Reshaping a nanobody against a bacterial endonuclease

The surface this nanobody covers on its target, an endonuclease from Gammaproteobacteria, brings together both ends of the chain, a largely hydrophobic patch of helix and strand, and loops bearing acidic side chains. All structures here are predicted, and every verdict on binding is computed from those models rather than measured.

The target sequence: MFIKDIDFQVSFSDFSEKHYKKRFQKKYTKEWAITEKAIIESLKRVYRLKDTDRLDCIKFCEPYGLFKFDFAVAGTQKSPKKSGNRIILFLDNEKENIDVLLIYHKDDLEKRRSETEAWKYLIKNNFPTIWKNIFNSHDNP

The starting nanobody: DVQLQESGGGLVQAGGSLRLSCAASGSTSSIYSAGWWRQAPGKEREFVARIYFIGITDLADSVKGRFTISIDSAENTLALQMNRLKPEDTAVYYCFARGKRDYWGQGTQVTVSS

In silico complex, binder last:
Amino acid sequence: MFIKDIDFQVSFSDFSEKHYKKRFQKKYTKEWAITEKAIIESLKRVYRLKDTDRLDCIKFCEPYGLFKFDFAVAGTQKSPKKSGNRIILFLDNEKENIDVLLIYHKDDLEKRRSETEAWKYLIKNNFPTIWKNIFNSHDNP
Amino acid sequence: DVQLQESGGGLVQAGGSLRLSCAASGSTSSIYSAGWWRQAPGKEREFVARIYFIGITDLADSVKGRFTISIDSAENTLALQMNRLKPEDTAVYYCFARGKRDYWGQGTQVTVSS
Repeated sequence: MFIKDIDFQVSFSDFSEKHYKKRFQKKYTKEWAITEKAIIESLKRVYRLKDTDRLDCIKFCEPYGLFKFDFAVAGTQKSPKKSGNRIILFLDNEKENIDVLLIYHKDDLEKRRSETEAWKYLIKNNFPTIWKNIFNSHDNP
Repeated sequence: DVQLQESGGGLVQAGGSLRLSCAASGSTSSIYSAGWWRQAPGKEREFVARIYFIGITDLADSVKGRFTISIDSAENTLALQMNRLKPEDTAVYYCFARGKRDYWGQGTQVTVSS
């Protein structure tokens, strides 16, 4: 393969742990552990997601990418796309790492802003280095 | 080390098409992006197209809608499909790959006559 399929190391940021403990773990006490494991396994093999509707590229600024990922909670009757559940993740091709930055339901974000405005505000304020690398960088070849 | 070899260059009339190919050989497999750059005589080398890990593509504005970049997994080659060619597309086209290091091909000449 000219470009190799590479497994990524997946981690959750402290910010995402704090937020999803507060909302998803409380709401889905029995199902979240299985759901989290499925999320990690899906993102570990992110190269398999490229031909699916579960992963959308927000912006790619080599070697970095910011993506939105749809997921369903185990035992619910909704597809990932229809669930309203979203992850914002940061991908580093050089380190082969994925950092989960935000985990939310689209209806649980601040109502005075669009979904996009709300998660951009959270990323800019809580992950300023990632924000700079993705939105302010012009250093690619 | 990775070695890149371009093929498919040549002479074509304006409005015509060419398909460039780039084969990779050697020991490394850590490449996460690959693409094409070009250089016309007396000009600086300029970006044409690239494909990233996961299939995301990026094209220079001057070639959008005319050029398509892809990876042929069966042949393990990087391809550049160039349609509706113009005389200003005349250049040496270089295959480029990025991983732990940057790799450049030797270049292939594309000449578009009016």

Numbering runs sequentially along each chain, not by an antibody scheme. At the start, the binder's CDR2 lies across target Val46, Phe60 and Phe67, while CDR1 meets the loops carrying target Glu62 and Asn93. Framework residues gather around target Phe2, and CDR3 reaches the target's terminal Pro141. Each mutant is made from the running best, initially this design.

The first swap, R98V, replaces a CDR3 arginine that rests against target Pro141. Next to the running best, the R98V variant is predicted to bind far worse, and it is dropped. The model cannot place it reliably on the target. A short, branched valine may lack the reach or charge that suits this acidic neighborhood.

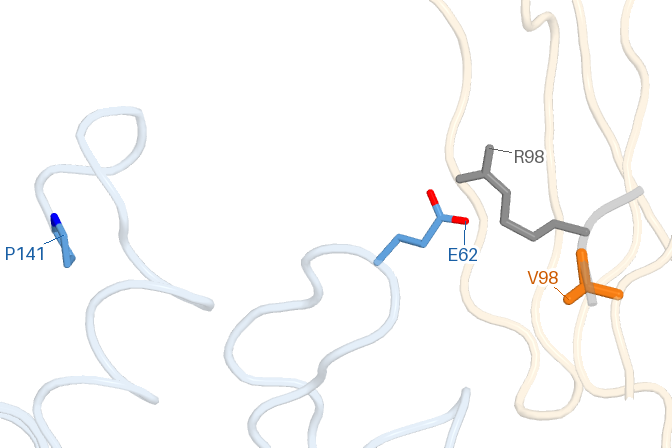
R98V is shown near target Glu62 and Pro141, with the old side chain gray, the new one orange and target residues blue. Only one of the repeated predictions is pictured each time, with dashes for its possible hydrogen bonds; only those that persist from model to model count as bonds in the text.

S29Y/A34V alters CDR1, where Ser29 grazes target Lys4 and Ala34 sits against target Phe2. The pair leaves the nanobody about as good a binder in the prediction and is not kept. Binder Tyr29 only brushes the target, Val34 touches target Phe2 and Ile3, and binder Ser30 gains a hydrogen bond to target Glu96. There seems to be room for valine, without a clear reward.

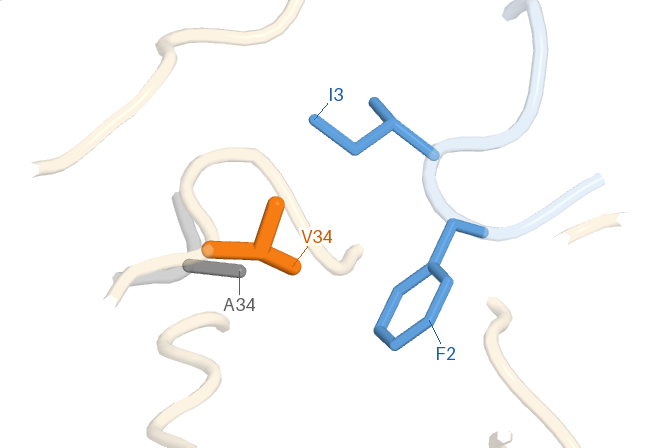
A34V is shown with target Phe2 and Ile3.

In S33V/F53Q, CDR1 gives up a serine hydrogen-bonded to target Glu62, and CDR2 a phenylalanine nestled among target Ile3, Phe8, Val46, Leu91 and Asn93. Relative to the running best, the swaps seem to disfavor the modelled complex, and they are discarded. No dependable binding arrangement emerges. Losing either the hydroxyl or the hydrophobic ring could be responsible.

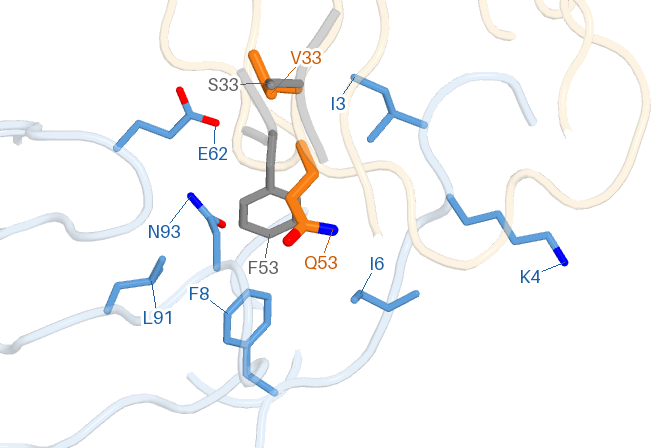
S33V/F53Q is shown with target Ile3, Phe8, Glu62, Leu91 and Asn93.

I51D/F96L changes binder Ile51 in CDR2 and Phe96 in CDR3, which skim target Ile3 and Pro141 respectively. Carrying both swaps, the binder is expected to bind much like the running best, which stays. Neither new residue holds a contact. The CDR1 backbone gains hydrogen bonds to target Lys4 and Asn93, while binder Arg50 loses its salt bridge to target Glu62, so gains and losses may cancel.

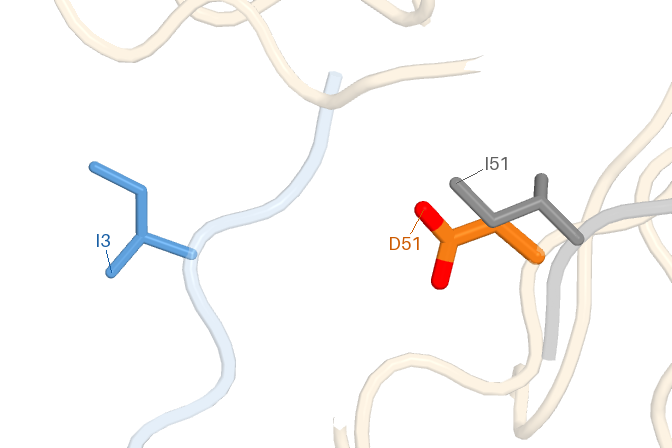
I51D is shown beside target Ile3.

R98Y puts tyrosine in place of the CDR3 arginine lying against target Pro141. What it does is sharply reduce predicted binding, so arginine remains. The mutant has no trustworthy placement. With valine and tyrosine both faring badly, bulk alone seems insufficient, and arginine's charge or flexibility probably matters.

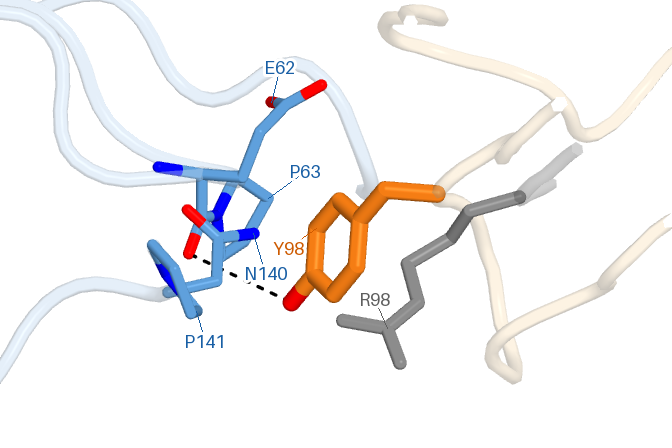
R98Y is shown with target Glu62, Pro63, Asn140 and Pro141.

R50I/I56T acts on CDR2, where Arg50 forms a salt bridge with target Glu62 and Ile56 lies on target Cys57, Phe60 and Phe67. Next to the running best, this variant is computed to bind about equally well and is not adopted. Binder Ile50 touches target Pro141, and Thr56 retains only target Cys57. Binder Ile54 picks up target Tyr47 and Phe60, perhaps compensating.

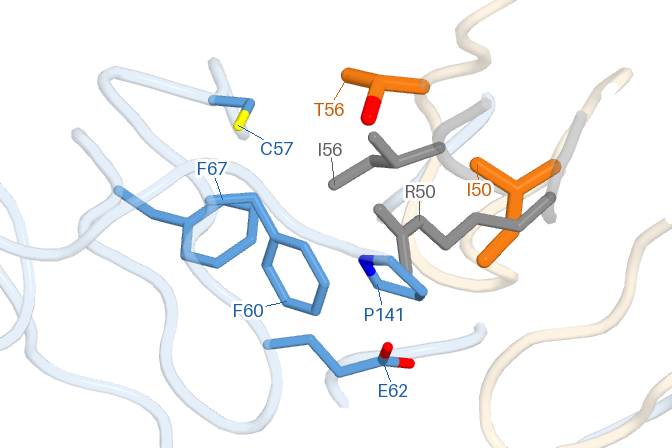
R50I/I56T is shown with target Cys57, Phe60, Glu62, Phe67 and Pro141.

D58K reverses the charge of a CDR2 aspartate with no lasting target contact. The swap leaves the nanobody a stronger predicted binder and becomes the running best. Lys58 forms a salt bridge with target Asp139, and binder Phe47 settles against target Pro141, although binder Phe53 loses some packing. A positive side chain plausibly suits the target's acidic tail better than a negative one.

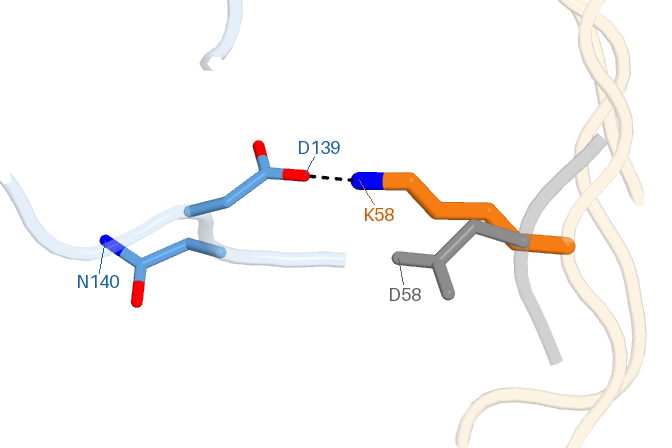
D58K is shown with target Asp139 and Asn140.

Y52A trims a CDR2 tyrosine that now leans on target Phe60 and Glu62 and hydrogen-bonds to the latter. Relative to the running best, Y52A seems to favor complex formation in the model, and it is carried forward with D58K. Ala52 still touches target Phe60. Binder Ser33 gains a hydrogen bond to target Glu62, Tyr32 shifts its bond to target Glu94, and Arg50 gains a salt bridge to target Asp139. Removing the ring may let these neighbors fit better.

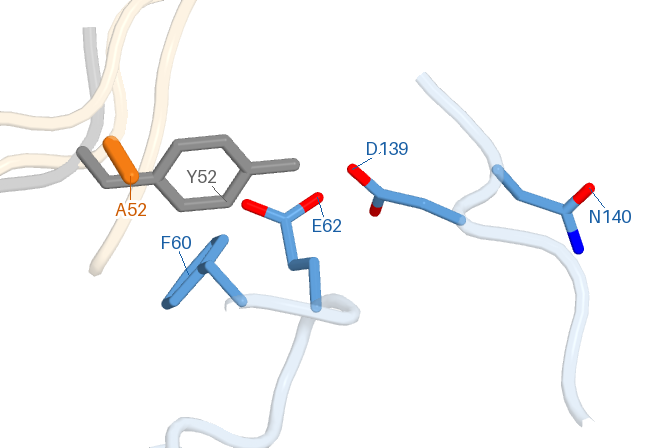
Y52A is shown with target Phe60, Glu62, Asp139 and Asn140.

S33T/G55E enlarges binder Ser33, bonded to target Glu62, and CDR2's Gly55, which just reaches target Lys50. With these swaps, the binder is predicted to bind far worse than the running best, and neither is kept. Yet Thr33 preserves the hydrogen bond, and Glu55 makes a salt bridge to target Lys50. CDR1 loses contacts with target Lys4 and Pro63, so the added methyl or the loss of glycine's flexibility may disturb the loops.

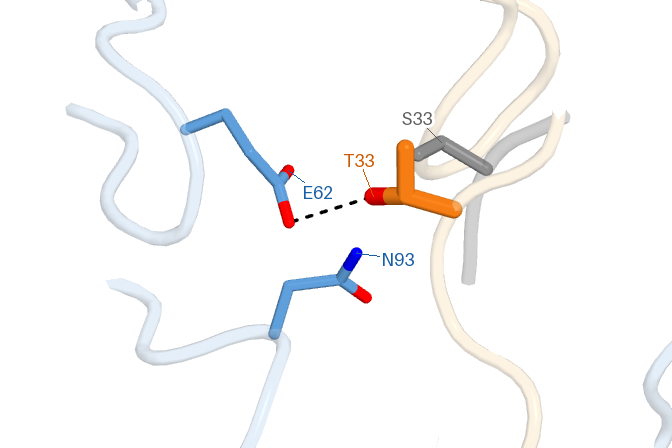
S33T is shown with target Glu62 and Asn93.

Y32T/A52M replaces a CDR1 tyrosine spread over target Lys4, Glu62, Pro63, Asn93 and Glu94, along with the alanine against target Phe60. Its basic effect is a steep fall in computed binding, and it is set aside. The modelled complex is too uncertain to read. Threonine may sacrifice the broad aromatic contact, or methionine may crowd the space that alanine opens.

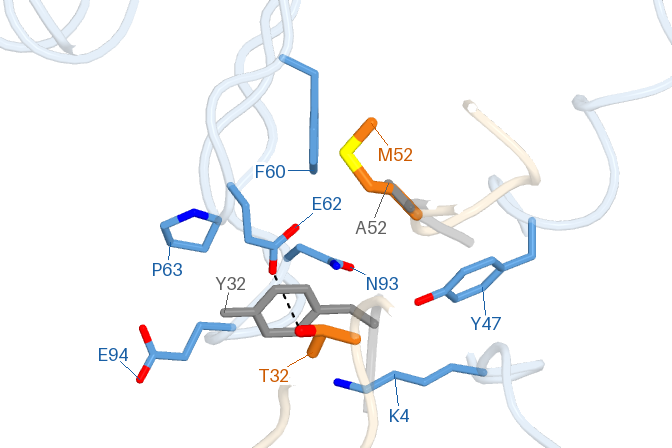
Y32T/A52M is shown with target Lys4, Phe60, Glu62, Pro63, Asn93 and Glu94.

F53S removes the CDR2 ring that currently touches target Phe2, Ile3 and Tyr47. Next to the running best, the F53S variant is expected to bind worse, so phenylalanine stays. Ser53 hydrogen-bonds to target Asn93 but gives up the ring's packing. This lone swap suggests that a small polar group is a poor substitute in hydrophobic surroundings.

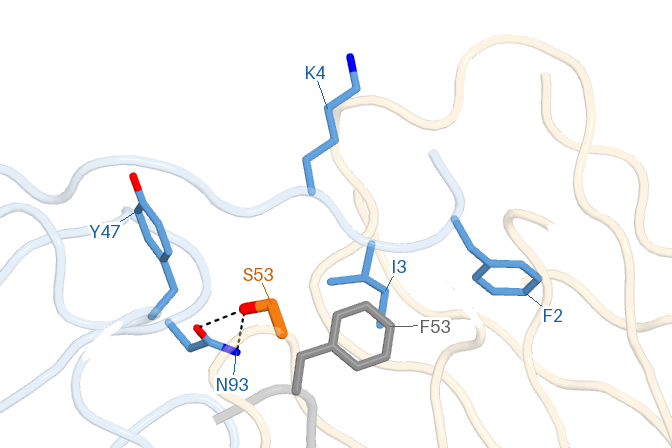
F53S is shown with target Phe2, Ile3, Lys4, Tyr47 and Asn93.

I56L moves the branch point of a CDR2 side chain resting on target Cys57 and Phe60. It leaves the nanobody a weaker binder in the model and is dropped. Leu56 touches the same residues, so its own contacts do not explain the result. A shift in seating is possible, since binder Tyr32 loses its hydrogen bond to target Glu94 and binder Trp37 leaves target Pro141.

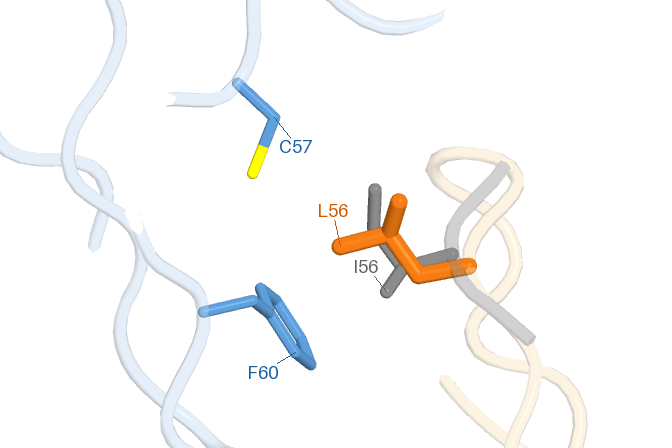
I56L is shown with target Cys57 and Phe60.

D102E lengthens a CDR3 aspartate that has no consistent contact with the target. Relative to the running best, it seems to leave predicted complex formation essentially unaffected, and it is not retained. Glu102 also stays clear of the target, which probably explains the indifference, although some hydrogen bonding is lost elsewhere.

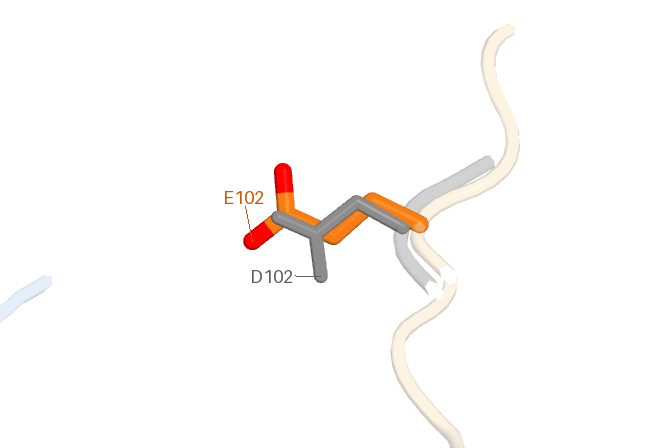
D102E is shown with no target residue close enough to draw.

S33L/F53Y changes the binder serine bonded to target Glu62 and the phenylalanine against target Phe2, Ile3 and Tyr47. Carrying the pair, the binder is computed to bind far worse than the running best, which stands. Leu33 touches target Glu62 without a hydrogen bond, while Tyr53 lies among hydrophobic residues and bonds to the backbone of target Ile6. Covering a carboxylate with leucine could be costly, though tyrosine may share the blame.

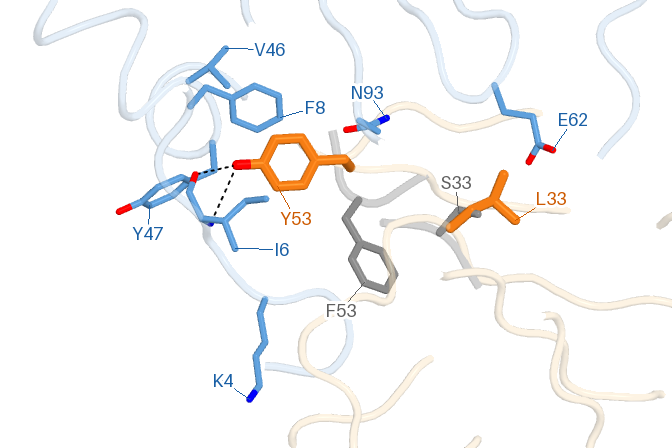
S33L/F53Y is shown with target Ile6, Phe8, Val46, Tyr47 and Glu62.

A34L/R50K alters binder Ala34, against target Phe2, and binder Arg50, salt-bridged to target Glu62 and Asp139. What the pair does is greatly reduce modelled binding, and it is discarded. Both new residues keep those partners, but binder Ala24 loses its backbone bond to target Met1, and CDR1 loses contacts with target Lys4. Leucine may be too large where valine fits, or lysine may imitate arginine's geometry poorly.

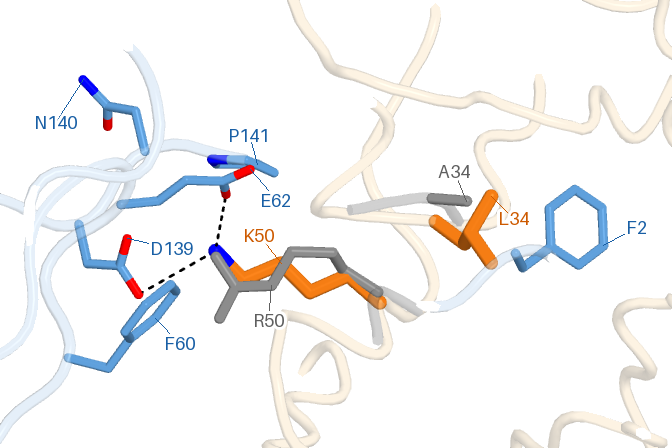
A34L/R50K is shown with target Phe2, Phe60, Glu62 and Asp139.

S30D/G55N changes binder Ser30, lightly touching target Lys4 and Glu96, and binder Gly55, grazing target Lys50. Next to the running best, this mutant is predicted to bind worse and is not kept. Asp30 holds no contact, and Asn55 remains marginal. Repulsion from target Glu96 or a preference for glycine in CDR2 could contribute, but the contacts do not settle it.

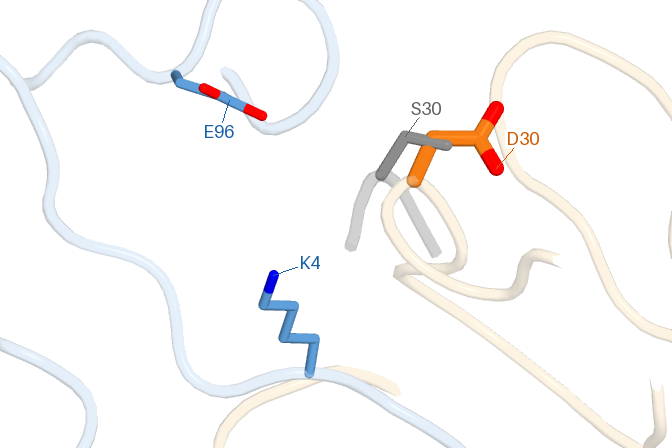
S30D is shown with target Lys4 and Glu96.

I54L/T57I changes CDR2's Ile54, which lies on target Val46, Tyr47, Phe60 and Phe67, and its Thr57, which has no stable target contact. The pair leaves the nanobody a stronger predicted binder and becomes the running best. Leu54 meets target Val46, Lys50 and Phe67, while Ile57 stays off the target. Binder Arg50 gains packing with target Phe60 and Pro141, and binder Phe53 with target Ile6. Leucine may fit the patch better, or isoleucine may steady CDR2, so neither gets sole credit.

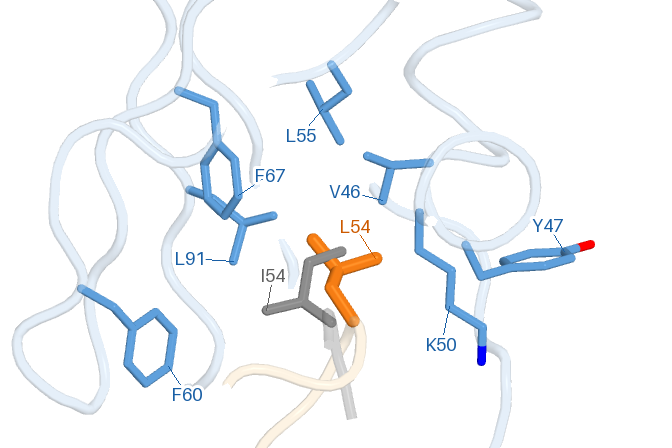
I54L is shown with target Val46, Tyr47, Lys50, Phe60 and Phe67.

The best design overall carries Y52A/I54L/T57I/D58K. It is predicted to bind far better than the starting nanobody, and its interface is modelled with confidence.

Its sequence: DVQLQESGGGLVQAGGSLRLSCAASGSTSSIYSAGWWRQAPGKEREFVARIAFLGIIKLADSVKGRFTISIDSAENTLALQMNRLKPEDTAVYYCFARGKRDYWGQGTQVTVSS

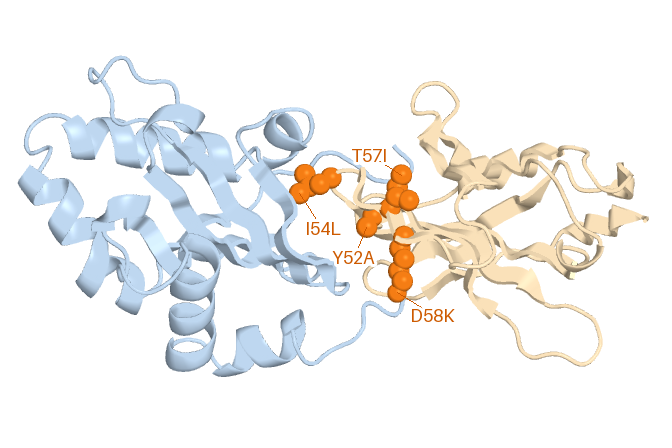
The whole final complex is shown with the target pale blue, the binder pale orange and side chains that differ from the start as orange spheres.

For this target, the predictions favor a hydrophobic CDR2 with positive charge alongside. Binder Phe53 supplies a nonpolar ring for target Ile3, Ile6, Phe8, Val46 and Tyr47. Binder Leu54, introduced together with Ile57, and binder Ile56 cover the adjoining patch around target Phe60 and Phe67, while position 52 does better with alanine than tyrosine. Binder Lys58 and Arg98 face target Asp139 and Glu62 respectively. Binder Arg50 bridges both acids, although an early paired mutant tolerates its loss.

In CDR1, the models favor the broad ring of Tyr32 and the small hydroxyl-bearing Ser33 beside target Glu62, and a compact residue at binder position 34, where the framework helps enclose target Phe2. The clearest things to avoid in the binder are valine or tyrosine at 98, serine at 53 and leucine at 56. Replacing Tyr32, Ser33 or Gly55, or putting leucine at 34, also looks risky, though that evidence comes only from paired swaps. A new salt bridge or hydrogen bond is not enough to improve predicted binding, and should be judged together with how the neighboring loops sit.